User: The target is a fibronectin type III domain protein from Saccharothrix carnea.

Target sequence: MVRFDEGVHVGYRYYDRAGQEPLFPFGHGLSYTTFALGDLTASYGGGTLTVGVTLTNTGTRAGWQTVQLYAALPSSAGAEVRRLVGFRKVHLVAGRRTTVGIAVPAKALSVWDTSTDRWVLTPGLYTLSAGTSSRDLPVRRTITL

Starting minibinder: DEDDDEDYYLPIDPDNEDNEVRVYRGDPEDEDEENQELLFRAKAKNKKEAEKAMEKAQKVMEAFIAQQ

Predicted complex (target, then binder):
Amino acid sequence: MVRFDEGVHVGYRYYDRAGQEPLFPFGHGLSYTTFALGDLTASYGGGTLTVGVTLTNTGTRAGWQTVQLYAALPSSAGAEVRRLVGFRKVHLVAGRRTTVGIAVPAKALSVWDTSTDRWVLTPGLYTLSAGTSSRDLPVRRTITL
Amino acid sequence: DEDDDEDYYLPIDPDNEDNEVRVYRGDPEDEDEENQELLFRAKAKNKKEAEKAMEKAQKVMEAFIAQQ
């Protein structure tokens, strides 16, 4: 079900965010708990982009959750370059909050340069997005590399 | 009881001698190679091959996530 009425869903976040995809606060698929993603942090040094994403188990049961990290490269690197650059699966007991760390080497953010025949990291603004799937990336942050 | 550690997957190894695209299971910052498993690699000699290699690397990562 891509839309809900009040008798099917209990999560009022869906009602507060018109135009967004529905949230499923109770487990969908294999999980009987719910999670919330928080602040995305990013820093670059030593050839590595280090990303942190806050994850909270907001339900009443322990469960597993995969956090996926996508990067949109600067438009000068080539139109429509957005990549899955890392992910991490974690187990959290009910009510627990943690920071999920994902390290991204510079080459994972690179594109092929035909003039040098090498992978190059394009200078510019990168948009980092984290979530539970390619279609559900609720936290975003930009970083200039 | 290990709440916070699971696998990383990355499409590129920055020290690739032949401009390979690689995907590993494991943390790329971990200098102990025993903690990493190579899942995919492909060489690239030009832009077209590089784009194909990266696309395949993305599909390998997506398939691994779907199995979890």
């Amino acid at each position: 079900m891509v839309r809900f009425d009040e008798g099917v869903h209990v999560g009022y976040r869906y009602y507060d965010r018109a135009g967004q995809e529905p949230l499923f606060p109770f487990g969908h698929g294999l999980s009987y708990t719910t999670f919330a993603l928080g602040d995305l942090t990013a820093s670059y040094g030593g050839g590595t982009l280090t990303v942190g994403v806050t994850l909270t188990n907001t339900g009443t049961r322990a469960g597993w959750q995969t956090v996926q990290l996508y990067a949109a490269l600067p438009s000068s690197a080539g139109a429509e370059v957005r990549r899955l650059v890392g992910f991490r699966k974690v187990h959290l007991v009910a009510g627990r909050r943690t920071t999920v760390g994902i390290a991204v080497p510079a080459k994972a953010l690179s594109v092929w340069d035909t003039s040098t025949d090498r992978w190059v990291l394009t200078p510019g603004l990168y948009t980092l997005s984290a979530g539970t799937s390619s279609r559900d990336l609720p936290v975003r942050r930009t970083i200039t590399l | 009881d290990e709440d916070d550690d699971e696998d990383y997957y990355l499409p590129i190894d920055p020290d690739n001698e032949d401009n390979e695209v690689r995907v590993y299971r494991g943390d790329p910052e971990d200098e102990d190679e025993e903690n990493q498993e190579l899942l995919f690699r492909a060489k690239a000699k030009n832009k077209k091959e590089a784009e194909k290699a990266m696309e395949k690397a993305q599909k390998v990562m997506e398939a691994f996530i779907a199995q979890q």

Model: Every structure and binding effect described here is a computed prediction, not a measurement.

User: What happens with arginine in place of Ala63, a residue of the binder's helix that stays clear of the target?

Model: Predicted binding is essentially unchanged, so the starting design remains the reference. The arginine doesn't engage the target either.

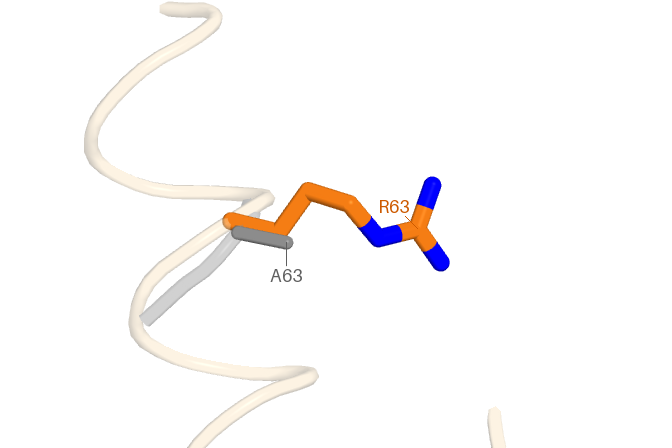
Arginine in place of Ala63, with no target residue in range; close-ups show old side chains gray, new ones orange and target residues blue. Throughout, dashed lines are the polar contacts of just the one model drawn; only those that persist from model to model count as bonds in the text.

User: What about isoleucine in place of Leu10 and aspartate in place of Glu29? The first-strand leucine grazes target Val85, Gly86, Ala103 and Pro105; the loop glutamate grazes Ala103.

Model: This variant is predicted to bind about as tightly. The binder shifts, Ile10 makes similarly faint contacts and Asp29 makes none.

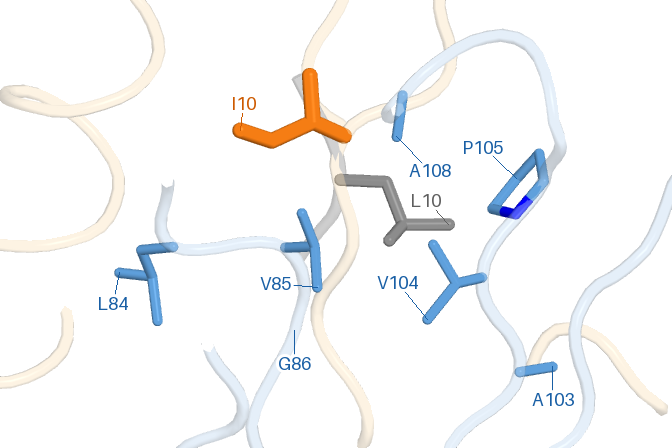
Isoleucine in place of Leu10, near target Val85, Pro105 and Ala108.

User: And asparagine in place of Asp4, with glutamine in place of Tyr8? Asp4 brushes target Val90; Tyr8 lies against target Arg88 and hydrogen-bonds to the Gly101 and Ile102 backbone.

Model: The prediction hardly moves. Both new residues lose contact, but the binder shifts and its Glu20 backbone hydrogen-bonds to target Lys107, perhaps compensating.

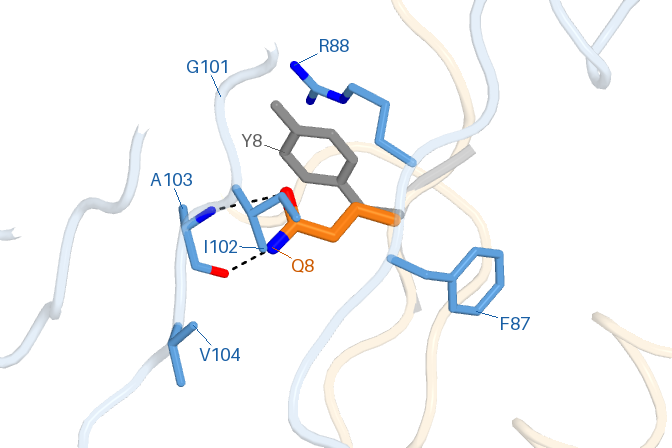
Glutamine in place of Tyr8, near target Arg88, Gly101 and Ile102.

User: Suppose we put glycine in place of Asp1 and phenylalanine in place of Asp7. Asp1 is free; Asp7 skims target Phe87 and Arg88.

Model: The variant is predicted to bind more tightly and becomes the reference. The binder repositions, with Gly1 grazing target His91 and Phe7 grazing Phe87, Arg88 and Lys89. Such light contacts don't explain the gain.

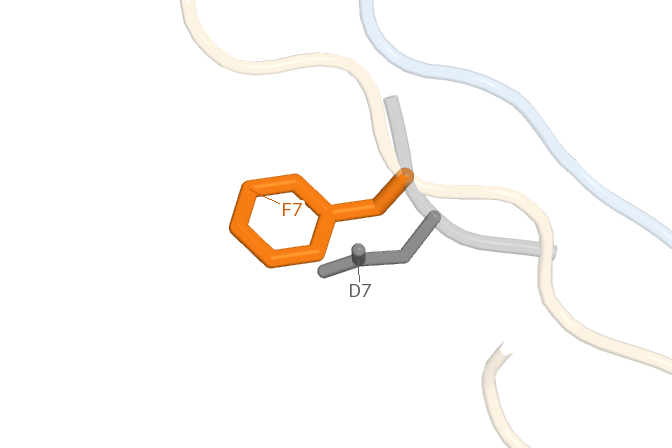
Phenylalanine in place of Asp7, with no target residue close enough to draw.

User: How about glutamate in place of Tyr8 and alanine in place of Ile12? Tyr8 now leans on and hydrogen-bonds to target Arg88, while Ile12 brushes Lys107 and Ala108.

Model: Weaker binding is predicted. The binder docks differently, and neither new residue holds the target. Either lost side chain could be responsible.

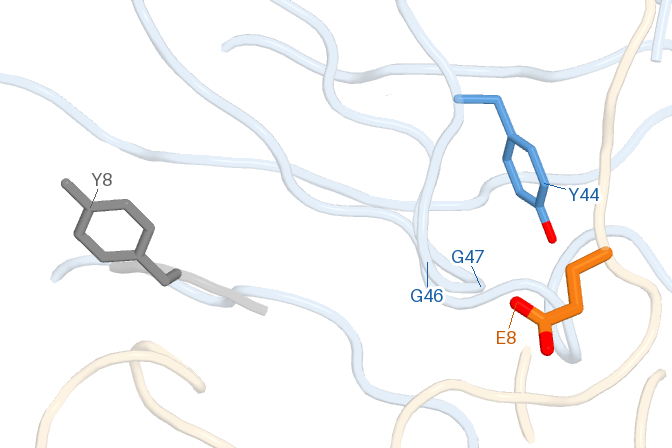
Glutamate in place of Tyr8, with target Tyr44, Gly46 and Gly47.

User: What of glutamate in place of both Phe7 and Pro14? Phe7 has those light contacts, and the loop proline rests on target Lys107 and Trp119.

Model: This pair is predicted to bind more weakly. In a shifted pose, Glu7 lies against target Arg88, while Glu14 only skims Gly47 and Lys107. Losing two nonpolar rings may be the cost.

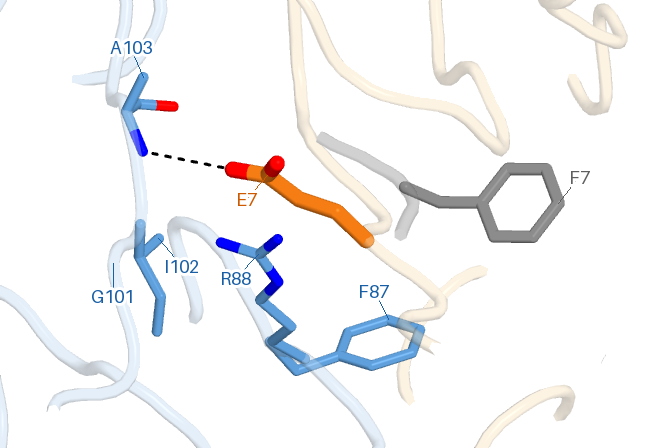
Glutamate in place of Phe7, near target Phe87 and Arg88.

User: In the helix, what about phenylalanine in place of Ala50 and isoleucine in place of Met61? Ala50 nestles against target Trp112 and Trp119, and Met61 against Leu84.

Model: The variant is predicted to bind much more weakly, with no reliable placement. A ring may not fit where a methyl group meets two tryptophans, though branched Ile61 could also contribute.

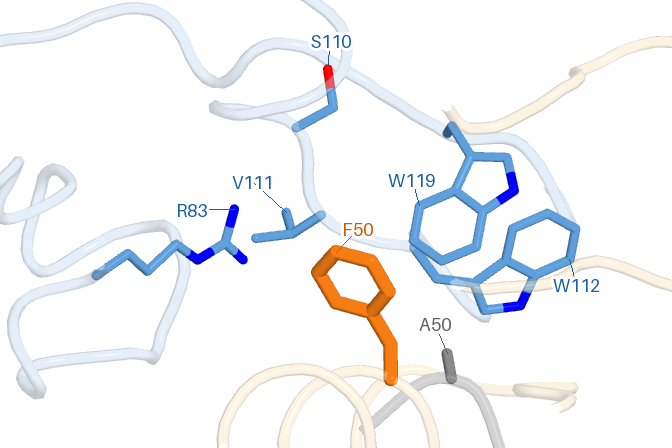
Phenylalanine in place of Ala50, near target Trp112 and Trp119.

User: And tryptophan in place of Leu10, with glutamine in place of Met54? Leu10 grazes target Val85; helical Met54 lies against Arg83 and Trp119.

Model: Predicted binding stays level, so the reference stands. Both new residues meet target Arg83, and Gln54 hydrogen-bonds to it, possibly offsetting its lost Trp119 contact.

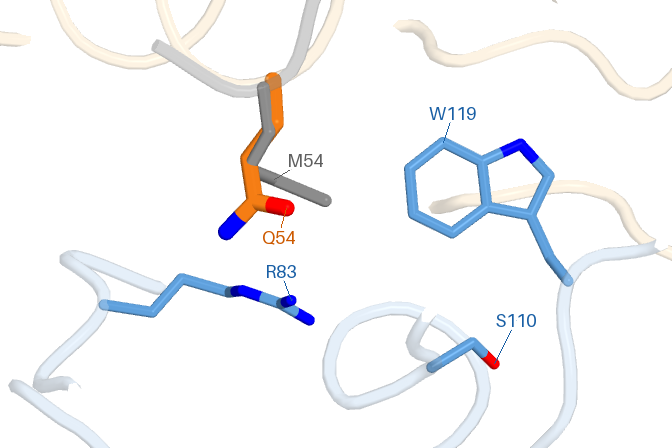
Glutamine in place of Met54, near target Arg83 and Trp119.

User: What about isoleucine in place of Glu6 and histidine in place of Gln36? Glu6 forms a salt bridge with target Arg88, while Gln36 is in a loop off the interface.

Model: Tighter binding is predicted, making this the reference. The binder shifts, Ile6 brushes target Phe87, Arg88, Gly101 and Ala103, and His36 stays free. Isoleucine's preference for strands may help, but neither replacement is tested alone.

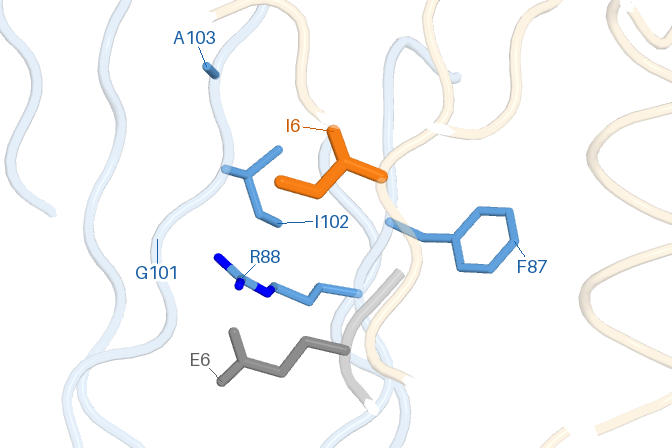
Isoleucine in place of Glu6, near target Phe87, Arg88 and Ala103.

User: Consider glutamine in place of Tyr9 and arginine in place of Met61. Tyr9 now contacts target Val85 and Ala108 and hydrogen-bonds to Arg83 and the Leu84 backbone. Met61 covers target Leu84, Val85 and Gly86.

Model: Predicted binding drops sharply, and no dependable pose emerges. Both replacements put polar groups on a largely hydrophobic stretch, and Arg61 may also be repelled by target Arg83.

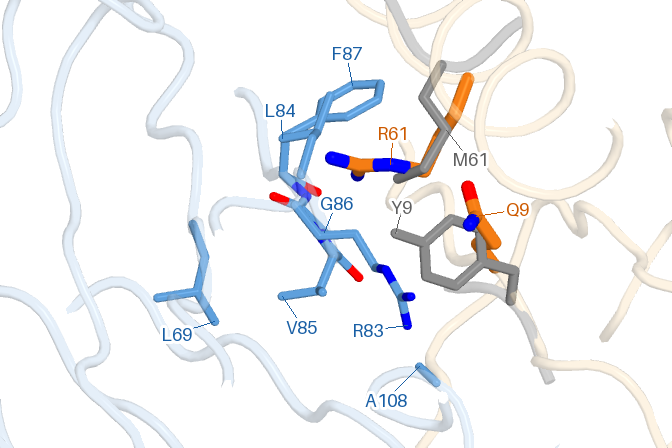
Glutamine in place of Tyr9 and arginine in place of Met61, near target Arg83, Leu84 and Val85.

User: And glutamine in place of Glu37, with glutamate in place of Ile65? Glu37 is off the interface; helical Ile65 sits against target Gln68 and Phe87.

Model: This variant is predicted to bind far more weakly, and its position is uncertain. Putting a charge against target Phe87 is the likelier cause.

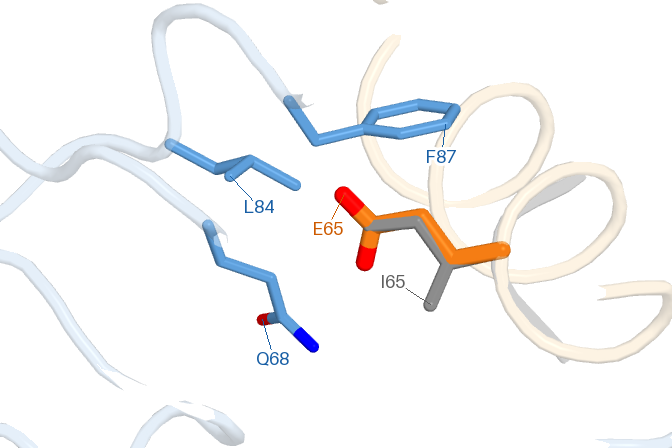
Glutamate in place of Ile65, near target Gln68 and Phe87.

User: What does glutamine in place of Pro11 do? The first-strand proline contacts target Lys107, Ser110 and Trp119.

Model: It is predicted to bind more tightly and becomes the reference. The binder shifts, Gln11 meets target Pro105, and binder Leu10 settles against Arg83 and Val85, forming a backbone hydrogen bond with Val85. Binder Met61 loses target Gly86. Proline lacks a backbone NH and distorts strands, so removing it probably improves pairing with the target's strand.

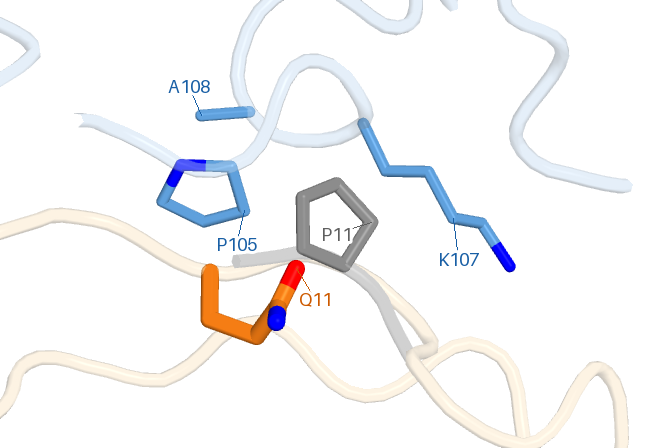
Glutamine in place of Pro11, near target Pro105, Lys107 and Ala108.

User: What about glutamate in place of Phe7 by itself? The ring now rests on target Arg88.

Model: Much weaker binding is predicted. Glu7 forms a salt bridge with that arginine, but binder Tyr9, Ile12 and Asp13 lose contacts with target Pro105, Ser110 and Lys107, respectively. The ring seems to seat the strand better than a charge does.

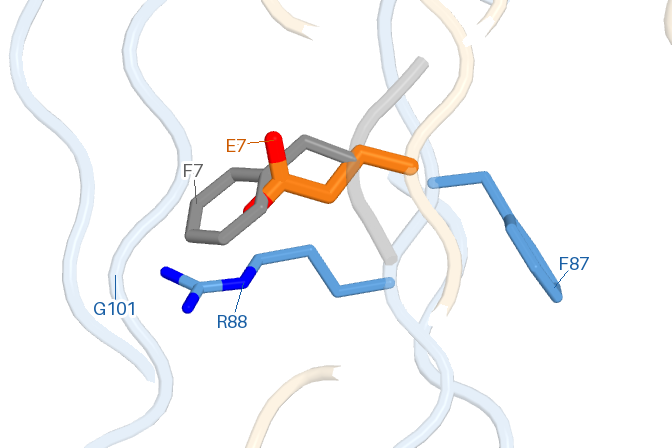
Glutamate in place of Phe7, near target Phe87, Arg88 and Gly101.

User: And valine in place of Leu10, with tyrosine in place of Pro28? Leu10 touches target Arg83, Val85 and Ala108; the loop proline touches Ala103 and Pro105.

Model: The prediction is about even, and the reference stays. Val10 keeps the backbone bond to target Val85 but loses Arg83. Tyr28 reaches target Arg88 and hydrogen-bonds to the Gly101 and Ile102 backbone. Binder Pro14 gains contacts while Ile6 and Asp13 lose bonds, so the changes may cancel.

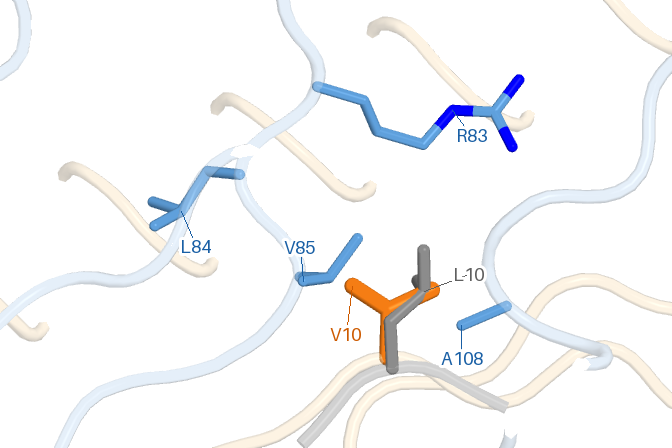
Valine in place of Leu10, near target Arg83, Val85 and Ala108.

User: How about histidine in place of Ile12 and isoleucine in place of Ala50? Ile12 now lies against target Ala108, Ser110 and Trp119, and Ala50 against Trp112 and Trp119.

Model: The variant is predicted to bind much more weakly, without a trustworthy pose. Both positions border target Trp119, so added bulk or polarity could disrupt the fit there.

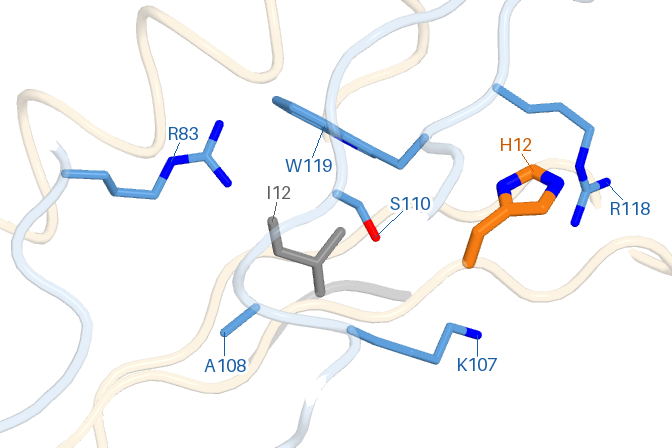
Histidine in place of Ile12, near target Ala108, Ser110 and Trp119.

User: What about glutamate in place of Phe7, on target Arg88, together with alanine in place of Ile12, beside target Trp119?

Model: Predicted binding falls steeply. Glu7 again forms its salt bridge; Ala12 keeps target Trp119 and bonds to the Lys107 backbone, but loses Ala108 and Ser110. Glu7 alone already causes a large drop, so alanine's share is unclear.

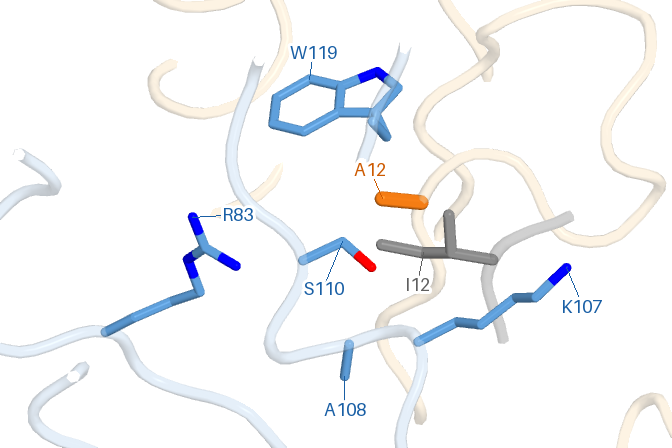
Alanine in place of Ile12, near target Lys107, Ala108 and Trp119.

User: And isoleucine in place of Tyr8, with leucine in place of Ala50? Tyr8 now touches target Phe87 and pairs with its backbone; Ala50 still faces the two tryptophans.

Model: Far weaker binding is predicted, with no credible docking. Every larger residue tried at binder position 50 fares this way, suggesting crowding, though each comes with another replacement.

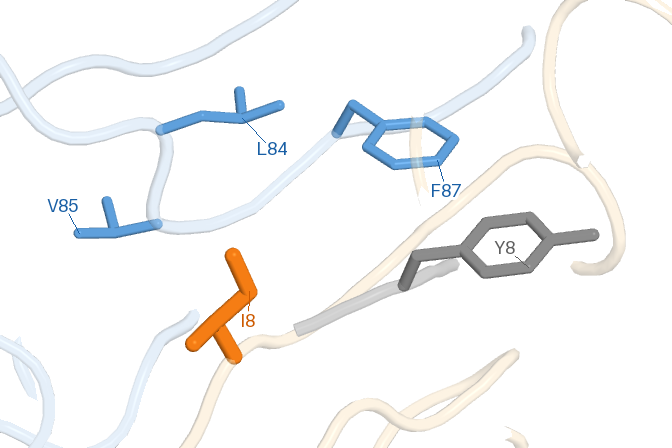
Isoleucine in place of Tyr8, near target Leu84, Val85 and Phe87.

User: Which design comes out best?

Model: The reference carrying Gly1, Ile6, Phe7, Gln11 and His36 is predicted to bind far more tightly than the start, with a confidently modelled interface.

Its sequence: GEDDDIFYYLQIDPDNEDNEVRVYRGDPEDEDEENHELLFRAKAKNKKEAEKAMEKAQKVMEAFIAQQ

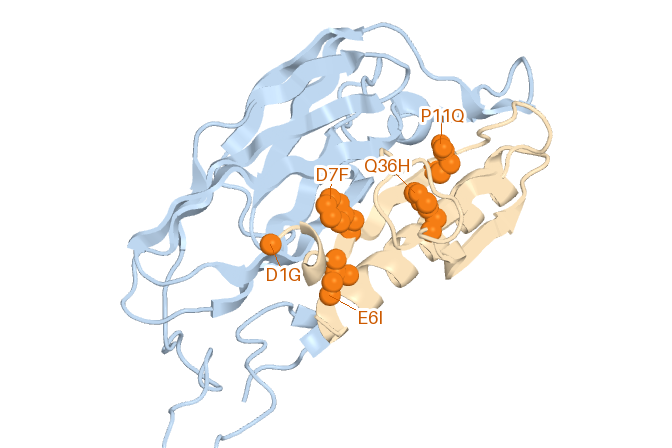
The final complex, target pale blue and binder pale orange, with side chains that differ from the start as orange spheres.

User: What does this target want from a binder?

Model: The predictions favor a proline-free strand in which binder Ile6, Tyr8 and Leu10 pair with the backbone of target Lys89, Phe87 and Val85. They favor phenylalanine over glutamate at binder position 7, against target Arg88, while position 10 tolerates various hydrophobic residues.

Paired replacements suggest, less firmly, keeping binder Tyr9 aromatic, Ile12 hydrophobic beside target Trp119, and Ala50 small against Trp112 and Trp119. Binder Met61 and Ile65 appear best left nonpolar over target Leu84, Val85 and Phe87. Avoid bulk at binder position 50, charges on that hydrophobic patch, and giving up Phe7 for a salt bridge.